# Fitting a minibinder to a bacterial beta-lactamase hydrolase-like protein

This site on a bacterial beta-lactamase hydrolase-like protein posed a mixed chemical problem. Hydrophobic side chains lay among charged residues and polar strands, so a binder had to cover greasy surface without leaving buried polar groups short of partners.

Target sequence: MNHAQQLNDELIVGPQPSPSELDRFADDGVKTVINLRTAGEDDQPLGPDAEAEEVKSRGMTYLHLPVSMGSLGSATVDEFRRAFKELPKPVLAHCKSGKRAGALAMMHLAVERGISGEKTLEQAEELGFECDQPELKAFVKQYVDAHTCNK

Starting minibinder, 90 residues: SSSSIRHSMATLRFSAELLLVLLDDLARIRDPAEREAAAREAMRDFRVLDMRAQRLGSEEAEELARRVARRMDEAFRRAFGDEGYDRRHQ

Computed backbone of the complex, before any changes:
Amino acid sequence: MNHAQQLNDELIVGPQPSPSELDRFADDGVKTVINLRTAGEDDQPLGPDAEAEEVKSRGMTYLHLPVSMGSLGSATVDEFRRAFKELPKPVLAHCKSGKRAGALAMMHLAVERGISGEKTLEQAEELGFECDQPELKAFVKQYVDAHTCNK
Amino acid sequence: SSSSIRHSMATLRFSAELLLVLLDDLARIRDPAEREAAAREAMRDFRVLDMRAQRLGSEEAEELARRVARRMDEAFRRAFGDEGYDRRHQ
């Protein structure tokens, strides 16, 4: 994914923004930036502390919530969902390429709207957030189905 | 300044599906205040959807927006009765 994608009126996901892209997001009315990258990742234009300064200097709220795909679990998704509910909207959630941000956002939206895990995986693939690893697909389906069956 | 957000038929269809799910659930909400809040959310989502469809400018995008608008009118009649619901600004 080369650009940010707006998933609904409150949630935008994409790759890590440059400082000039942060200007444009602020001008477009984004209120919060969530950085999902871990501090030691390669090819970070700005580390988390430097990005925090750039985001806050533009009047936006910043949250660093590091996520690796290898450790993605229910606690991580629950934390993202709790943080999103409390943060000023619209929110830009980003990682390196947007795939981690997309996966978390899609699970959140599916739970909010009662969309099945199977449908969530189909939609994610169409938007470029595909989960090709069987273990990750199983997790996404399990998480979403567990949270939508109790509605 | 130019937007960094990409708009496509894929994201438009996704947004439409989310809105249609909200609309399908609208009549099942029994609390009037909750139902009204959901209707306001649907109107906000539709305004954004319609604007994005116009920005794309394709016949497919415009037809999708018209289809969602018809489904919203039907859902509002079902949820609020034959007198309808003023969708313009609540």

All structures and binding outcomes here were predicted, and none was checked by experiment. Each step changed the baseline, meaning the best design up to that point. Replacements always refer to the binder.

## The binder's N-terminal loop and first helix

Step 1 made S4A/I5R in the loop. The starting design had no reliable docked position, so neither Ser4 nor Ile5 had an assignable partner. Predicted binding was weaker, and the pair was discarded. The placement stayed uncertain, leaving no contacts to explain the loss.

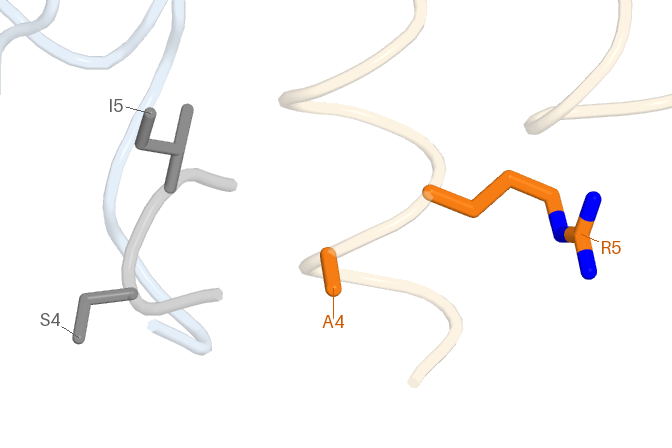
S4A/I5R with the old binder overlaid on the new pose, old side chains gray and new ones orange; target residues, blue in close-ups, are too distant to appear. In every panel, a dashed line is a polar contact in that particular model; the discussion ignores those that don't recur across predictions.

Step 2 tried L22F/D25E in the first helix, where the old residues likewise had no defined contacts. The pair was predicted to diminish binding and was dropped. This variant did not dock convincingly either, so neither the aromatic ring nor the longer acid could be blamed.

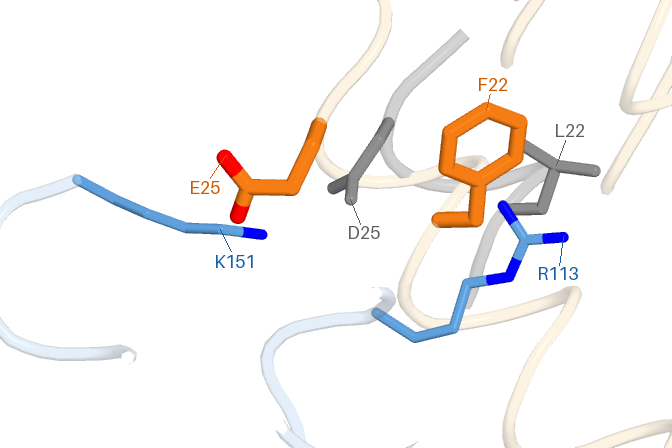
L22F/D25E with target Arg113 and Lys151.

Step 3, I5V/A10L, shortened a loop side chain and enlarged a helical one, again with no known partners. Predicted binding fell below that of the start, which remained the baseline. The complex was still too uncertain to suggest a cause.

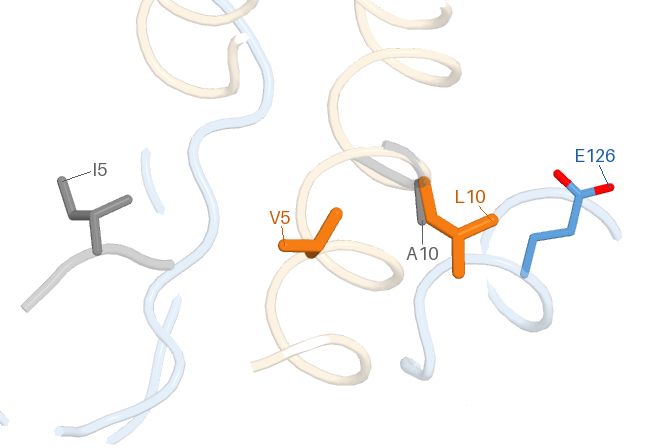
I5V/A10L with target Glu126, the old binder overlaid on the new pose.

Step 4 applied S4A alone to the same undocked loop. Predicted binding was stronger, and Ala4 entered the baseline. The binder now took up a defined position, with Ala4 against target Phe25. Removing a hydroxyl beside an aromatic surface may have helped the loop settle. The comparison also pointed to I5R as the liability in step 1.

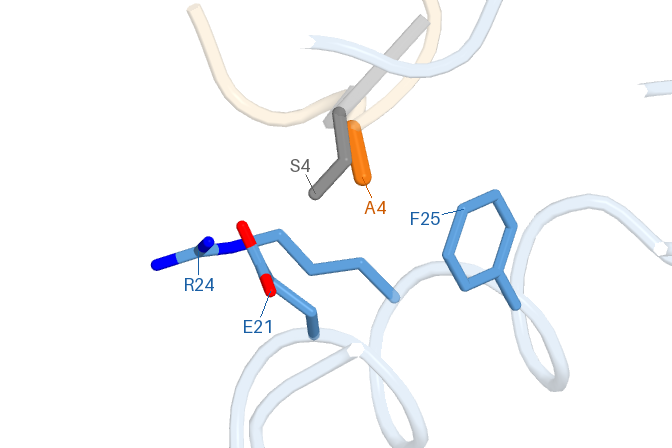
S4A with target Glu21, Arg24 and Phe25.

## Around target Arg113 and Gln6

In step 5, V21P replaced a first-helix valine that rested against target Arg113. It was predicted to boost binding and was kept. Pro21 only grazed target Arg113 and Ile115, while binder Glu17 gained packing against target Gln123. Binder Ser15 lost its hydrogen bond to the backbone of target Leu7, and binder Leu22 and Val48 lost their packing on target Arg113 and Asp9, respectively. Proline usually strains a helix and might have changed how this one sat, but the contacts did not explain the gain.

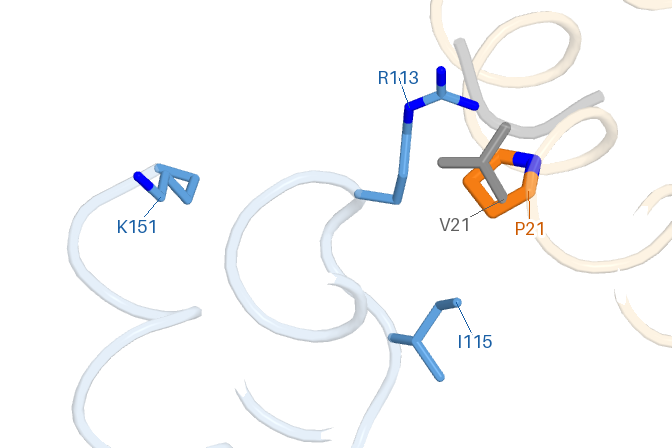
V21P with target Arg113, Ile115 and Lys151.

Step 6 introduced R52Q in the second helix, where Arg52 made only glancing contact with target Gln6. Predicted binding strengthened, so the replacement was carried forward. Gln52 hydrogen-bonded to the backbone of Gln6, suggesting that a shorter, neutral amide suited this strand better. Binder Leu18 and Glu41 also settled against target Arg113, and binder Arg44 against target Asp9, although Glu17 lost its recently gained packing.

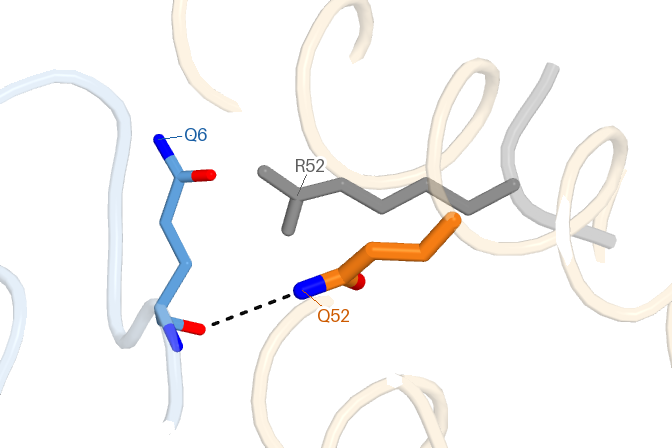
R52Q with target Gln6.

## The binder's two ends

Step 7 tested S2D at a loop serine whose backbone hydrogen-bonded to target Arg24. Predicted binding was about the same, and the baseline stood. Asp2 kept that bond, which needed no particular side chain, and formed no salt bridge. Elsewhere, binder Ala4 picked up target Glu21, and binder Leu18 shifted from target Arg113 to Leu109.

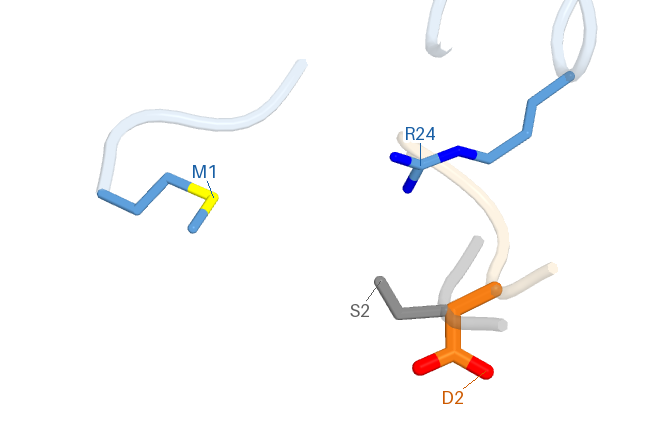
S2D with target Met1 and Arg24.

Step 8 made D82E in the fourth helix, where Asp82 had no lasting contact with the target. It left predicted binding essentially unchanged and was not kept. Glu82 found no partner either. A close approach between the negative charges of binder Glu17 and target Glu126 disappeared, without evident benefit.

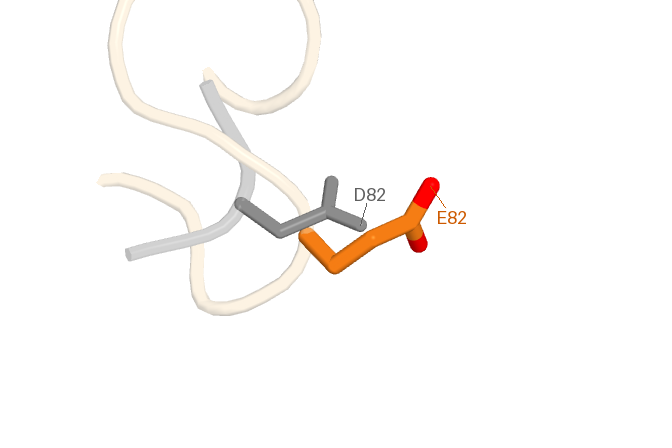
D82E, with no target residue near enough to draw.

## The target's strand and positions outside the interface

Step 9 combined S15Q/L20Y in the first helix. Ser15 had only brushed target Leu7, and Leu20 had no consistent partner. The pair gave stronger predicted binding, and both joined the baseline.

Gln15 hydrogen-bonded to the backbone of target Gln6, while binder Gln52 lost its bond there. Tyr20 stayed off the interface. Binder Leu18 gained packing on target Leu109, and binder Pro21 and Leu22 leaned on target Arg113 as binder Glu41 stopped doing so. A like-charge approach between binder Asp45 and target Asp9 also vanished. Glutamine's longer reach to the strand was a plausible cause, but neither replacement was tested alone.

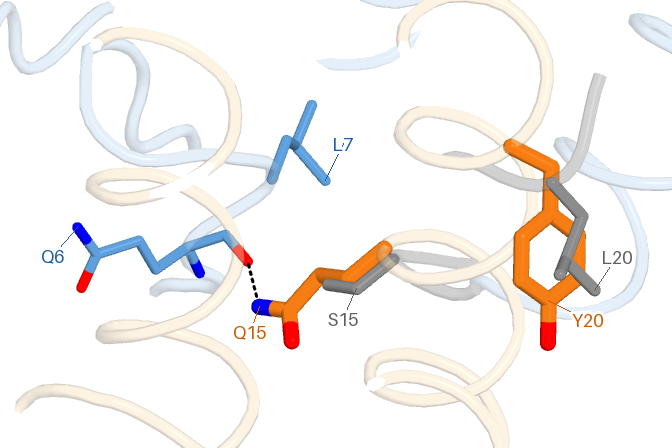
S15Q/L20Y with target Gln6 and Leu7.

Step 10 paired M51R/D82E, in the second and fourth helices, at residues that did not steadily touch the target. Predicted binding held level, and neither was adopted. Both new side chains remained unengaged, although the backbone of binder Ser2 gained a hydrogen bond to target Arg24.

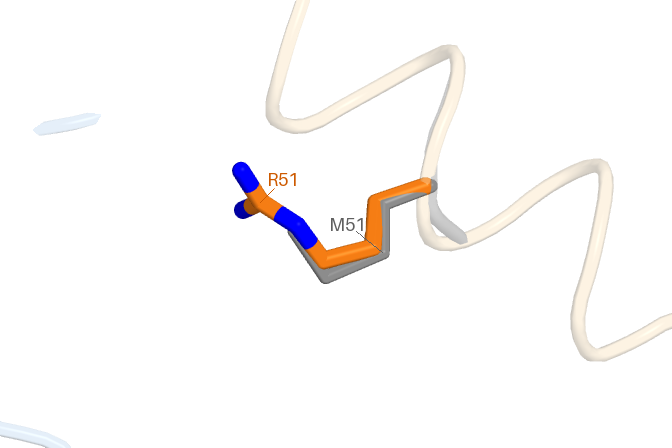
M51R, with no target residue in drawing range.

Step 11 retried D82E alone on this baseline, where Asp82 still lacked a target partner. There was no appreciable change in predicted binding, so aspartate stayed. An extra methylene away from the interface presumably had little to act on.

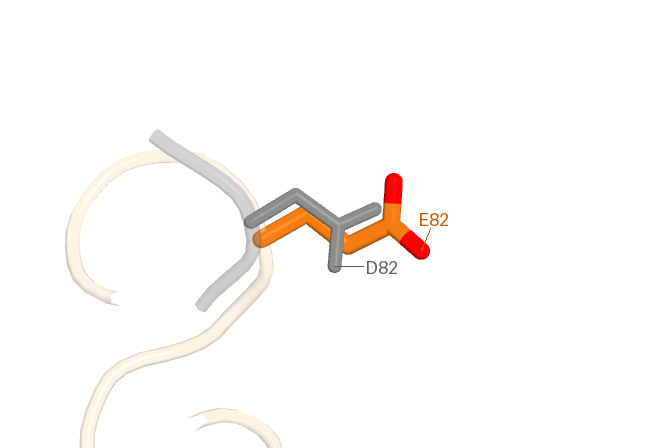
D82E, with no target residue close enough to show.

Step 12 isolated M51R, replacing a methionine with no stable target contact. Predicted binding again matched the baseline, which was retained. Arg51 engaged nothing on the target. Together, these single replacements argued against a gain and a loss having cancelled in step 10.

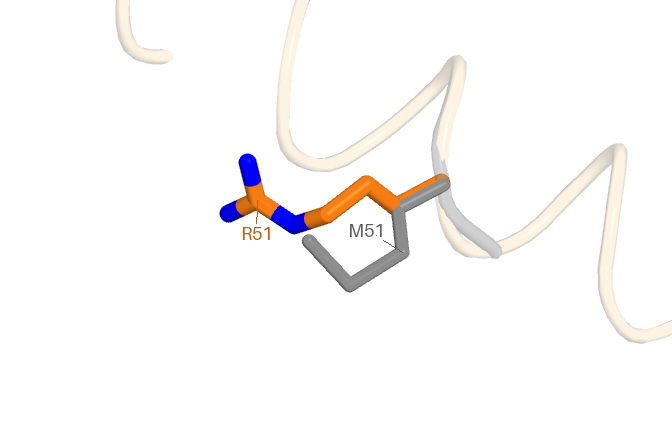
M51R, with the target too distant to draw.

## The patches around target Phe25 and Leu109

Step 13 made A4F/L18R. Binder Ala4 had packed against target Phe25 and shared a backbone hydrogen bond with target Ala4. Binder Leu18 had rested on target Leu109, with its backbone bonded to target Arg113. Predicted binding was far weaker, and the pair was rejected.

Both hydrogen bonds survived. Phe4 spread across target Glu21, Arg24 and Phe25, while Arg18 lay against target Ile115 instead of Leu109. Binder Pro21 lost its packing on target Arg113, binder Asp45 its bond to the backbone of target Asp9, and binder Val48 its packing on target Gln6. Putting a positive charge in a hydrophobic spot beside Arg113 was a likely cost, though the bulky phenylalanine could have contributed.

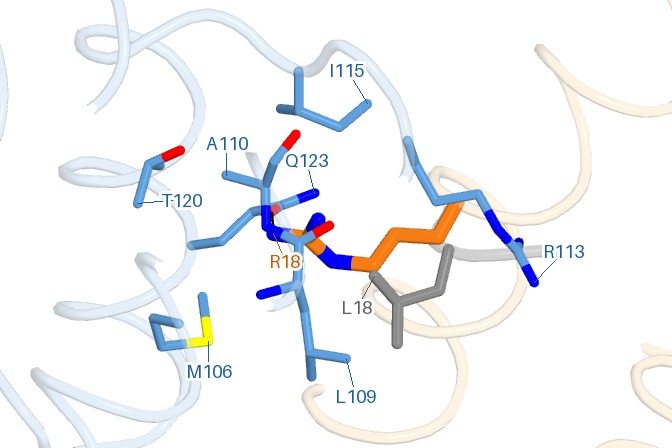
L18R with nearby target residues, including Leu109, Arg113 and Ile115.

Step 14 reversed a loop charge with R6E. Binder Arg6 had met target Ala4 through a backbone-to-backbone hydrogen bond. The effect on predicted binding was negligible, and arginine stayed. Glu6 preserved the bond and added packing on target His3, consistent with a position that worked mainly through its backbone.

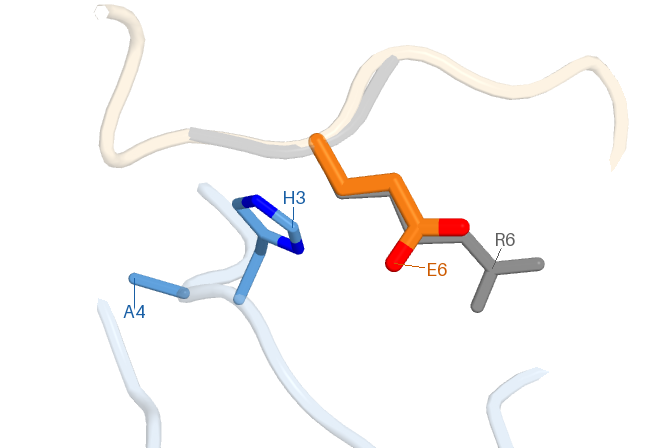
R6E with target His3 and Ala4.

In step 15, P21L replaced the proline lying against target Arg113. Predicted binding was comparable, so the baseline kept proline. Leu21 covered both target Arg113 and Ile115, but Arg113 lost its hydrogen bond to the backbone of binder Leu18 and its salt bridge with binder Asp45. The added packing may have offset those polar losses. In this background, the proline ring did not appear essential.

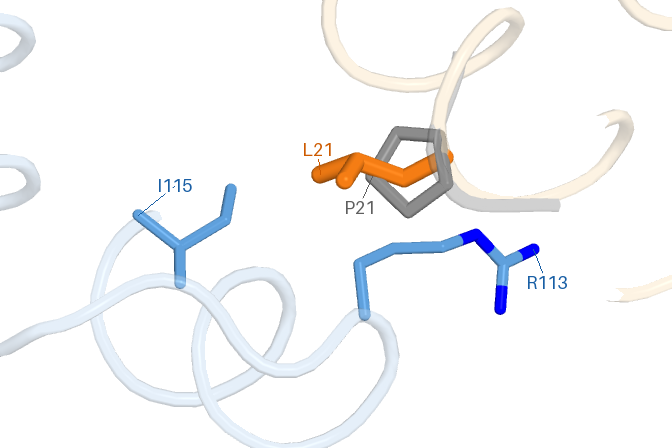
P21L with target Arg113 and Ile115.

Step 16, A4G, removed the methyl group from the binder residue that touched target Phe25 and bonded to the backbone of target Ala4. Predicted binding hardly moved, and alanine was retained. Gly4 merely skimmed target Met1 through Ala4. Since the alanine's contacts were dispensable here, the gain in step 4 may have owed more to losing serine than to packing on Phe25.

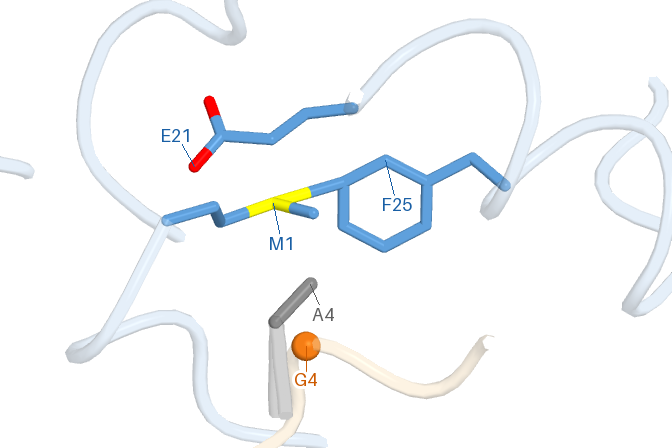
A4G with target Met1, Glu21 and Phe25.

## The contact face of the binder's first helix

Step 17 introduced Q15E/E17I. Gln15 had bonded to the backbone of target Gln6, while Glu17 had formed a salt bridge with target Lys119 and a hydrogen bond with target Gln123. The pair was predicted to diminish binding sharply and was discarded.

Glu15 made only faint contact with target Gln6, Leu7 and Asn8. Ile17 packed against target Ile115, Lys119 and Gln123 without the polar bonds. Binder Leu18 gained target Ile115, binder Leu22 left target Arg113, and binder Asp45 traded its backbone bond with target Asp9 for a like-charge approach. Charged glutamate cannot donate a hydrogen bond as glutamine does, and isoleucine cannot pair with a charge, so either replacement or both could have done the damage.

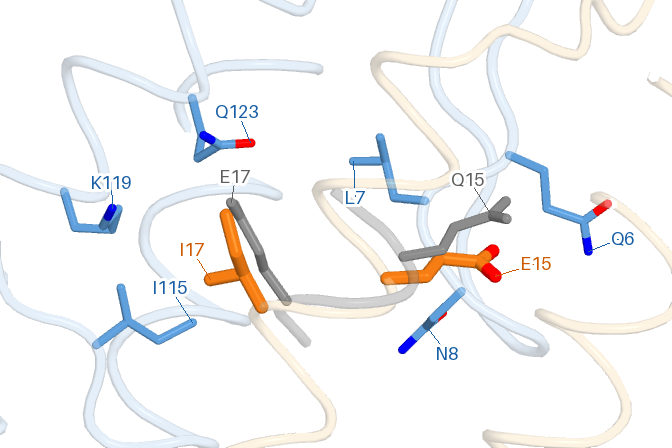
Q15E/E17I with target Gln6, Leu7, Asn8, Ile115, Lys119 and Gln123.

Step 18 made L18P at the leucine that packed against target Leu109 and bonded through its backbone to target Arg113. Much weaker predicted binding followed, and leucine stayed. Pro18 touched Arg113 but kept neither original interaction. Arg113 also lost its packing with binder Pro21 and Leu22 and its salt bridge with binder Glu41, while binder Gln52 gained a hydrogen bond to target Gln6. Proline probably distorted the helix here. Both Arg18 and Pro18 had given up Leu109, suggesting that this hydrophobic contact mattered.

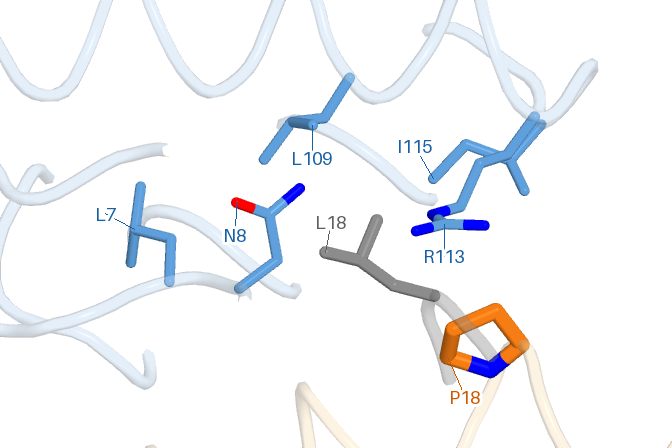
L18P with target Leu7, Asn8, Leu109, Arg113 and Ile115.

## The whole interface

The best design came from step 9 and carried S4A/S15Q/L20Y/V21P/R52Q. Its predicted binding was far stronger than that of the start, and its interface was modelled with confidence.

Final sequence: SSSAIRHSMATLRFQAELLYPLLDDLARIRDPAEREAAAREAMRDFRVLDMQAQRLGSEEAEELARRVARRMDEAFRRAFGDEGYDRRHQ

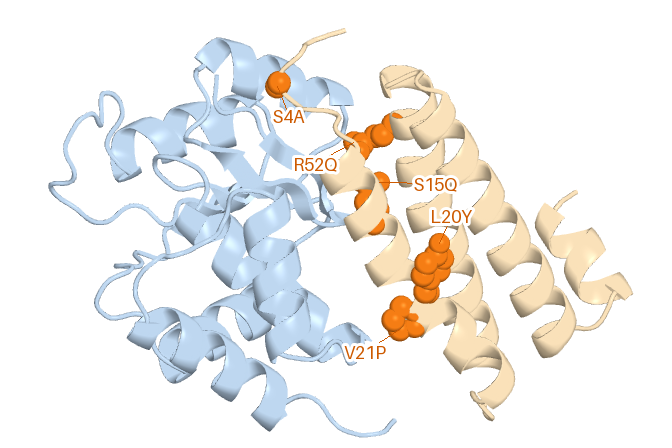
The final complex, with the target pale blue, the binder pale orange and side chains that differ from the start as orange spheres.

The predictions favored a binder loop paired with the target's N-terminal strand through the backbone of positions 3, 4 and 6. Position 4 suited a small residue without a hydroxyl. Position 5 suited a hydrophobic one, with Ile5 lying against target Ile12 and Phe25.

In the first helix, they favored a hydrogen-bond donor such as Gln15 for the backbone of target Gln6, an acid at 17 for target Lys119 and Gln123, and leucine at 18 for target Leu109. The evidence for positions 15 and 17 came only from paired replacements. Binder Phe14, never varied, covered target Leu7, Met106, Leu109, Gln123 and Leu127.

Target Arg113 was met by nonpolar side chains at binder positions 21 and 22 and by the acids Glu41 and Asp45, while binder Arg44 and Val48 engaged target Asp9. Those second-helix roles were read from the model and were not probed by replacement.

Changes at binder positions 2, 6, 51 and 82 offered no predicted gain. The predictions argued against arginine at 5 and proline at 18 and, less cleanly, against a positive charge at 18 or giving up the polar bonds at 15 and 17.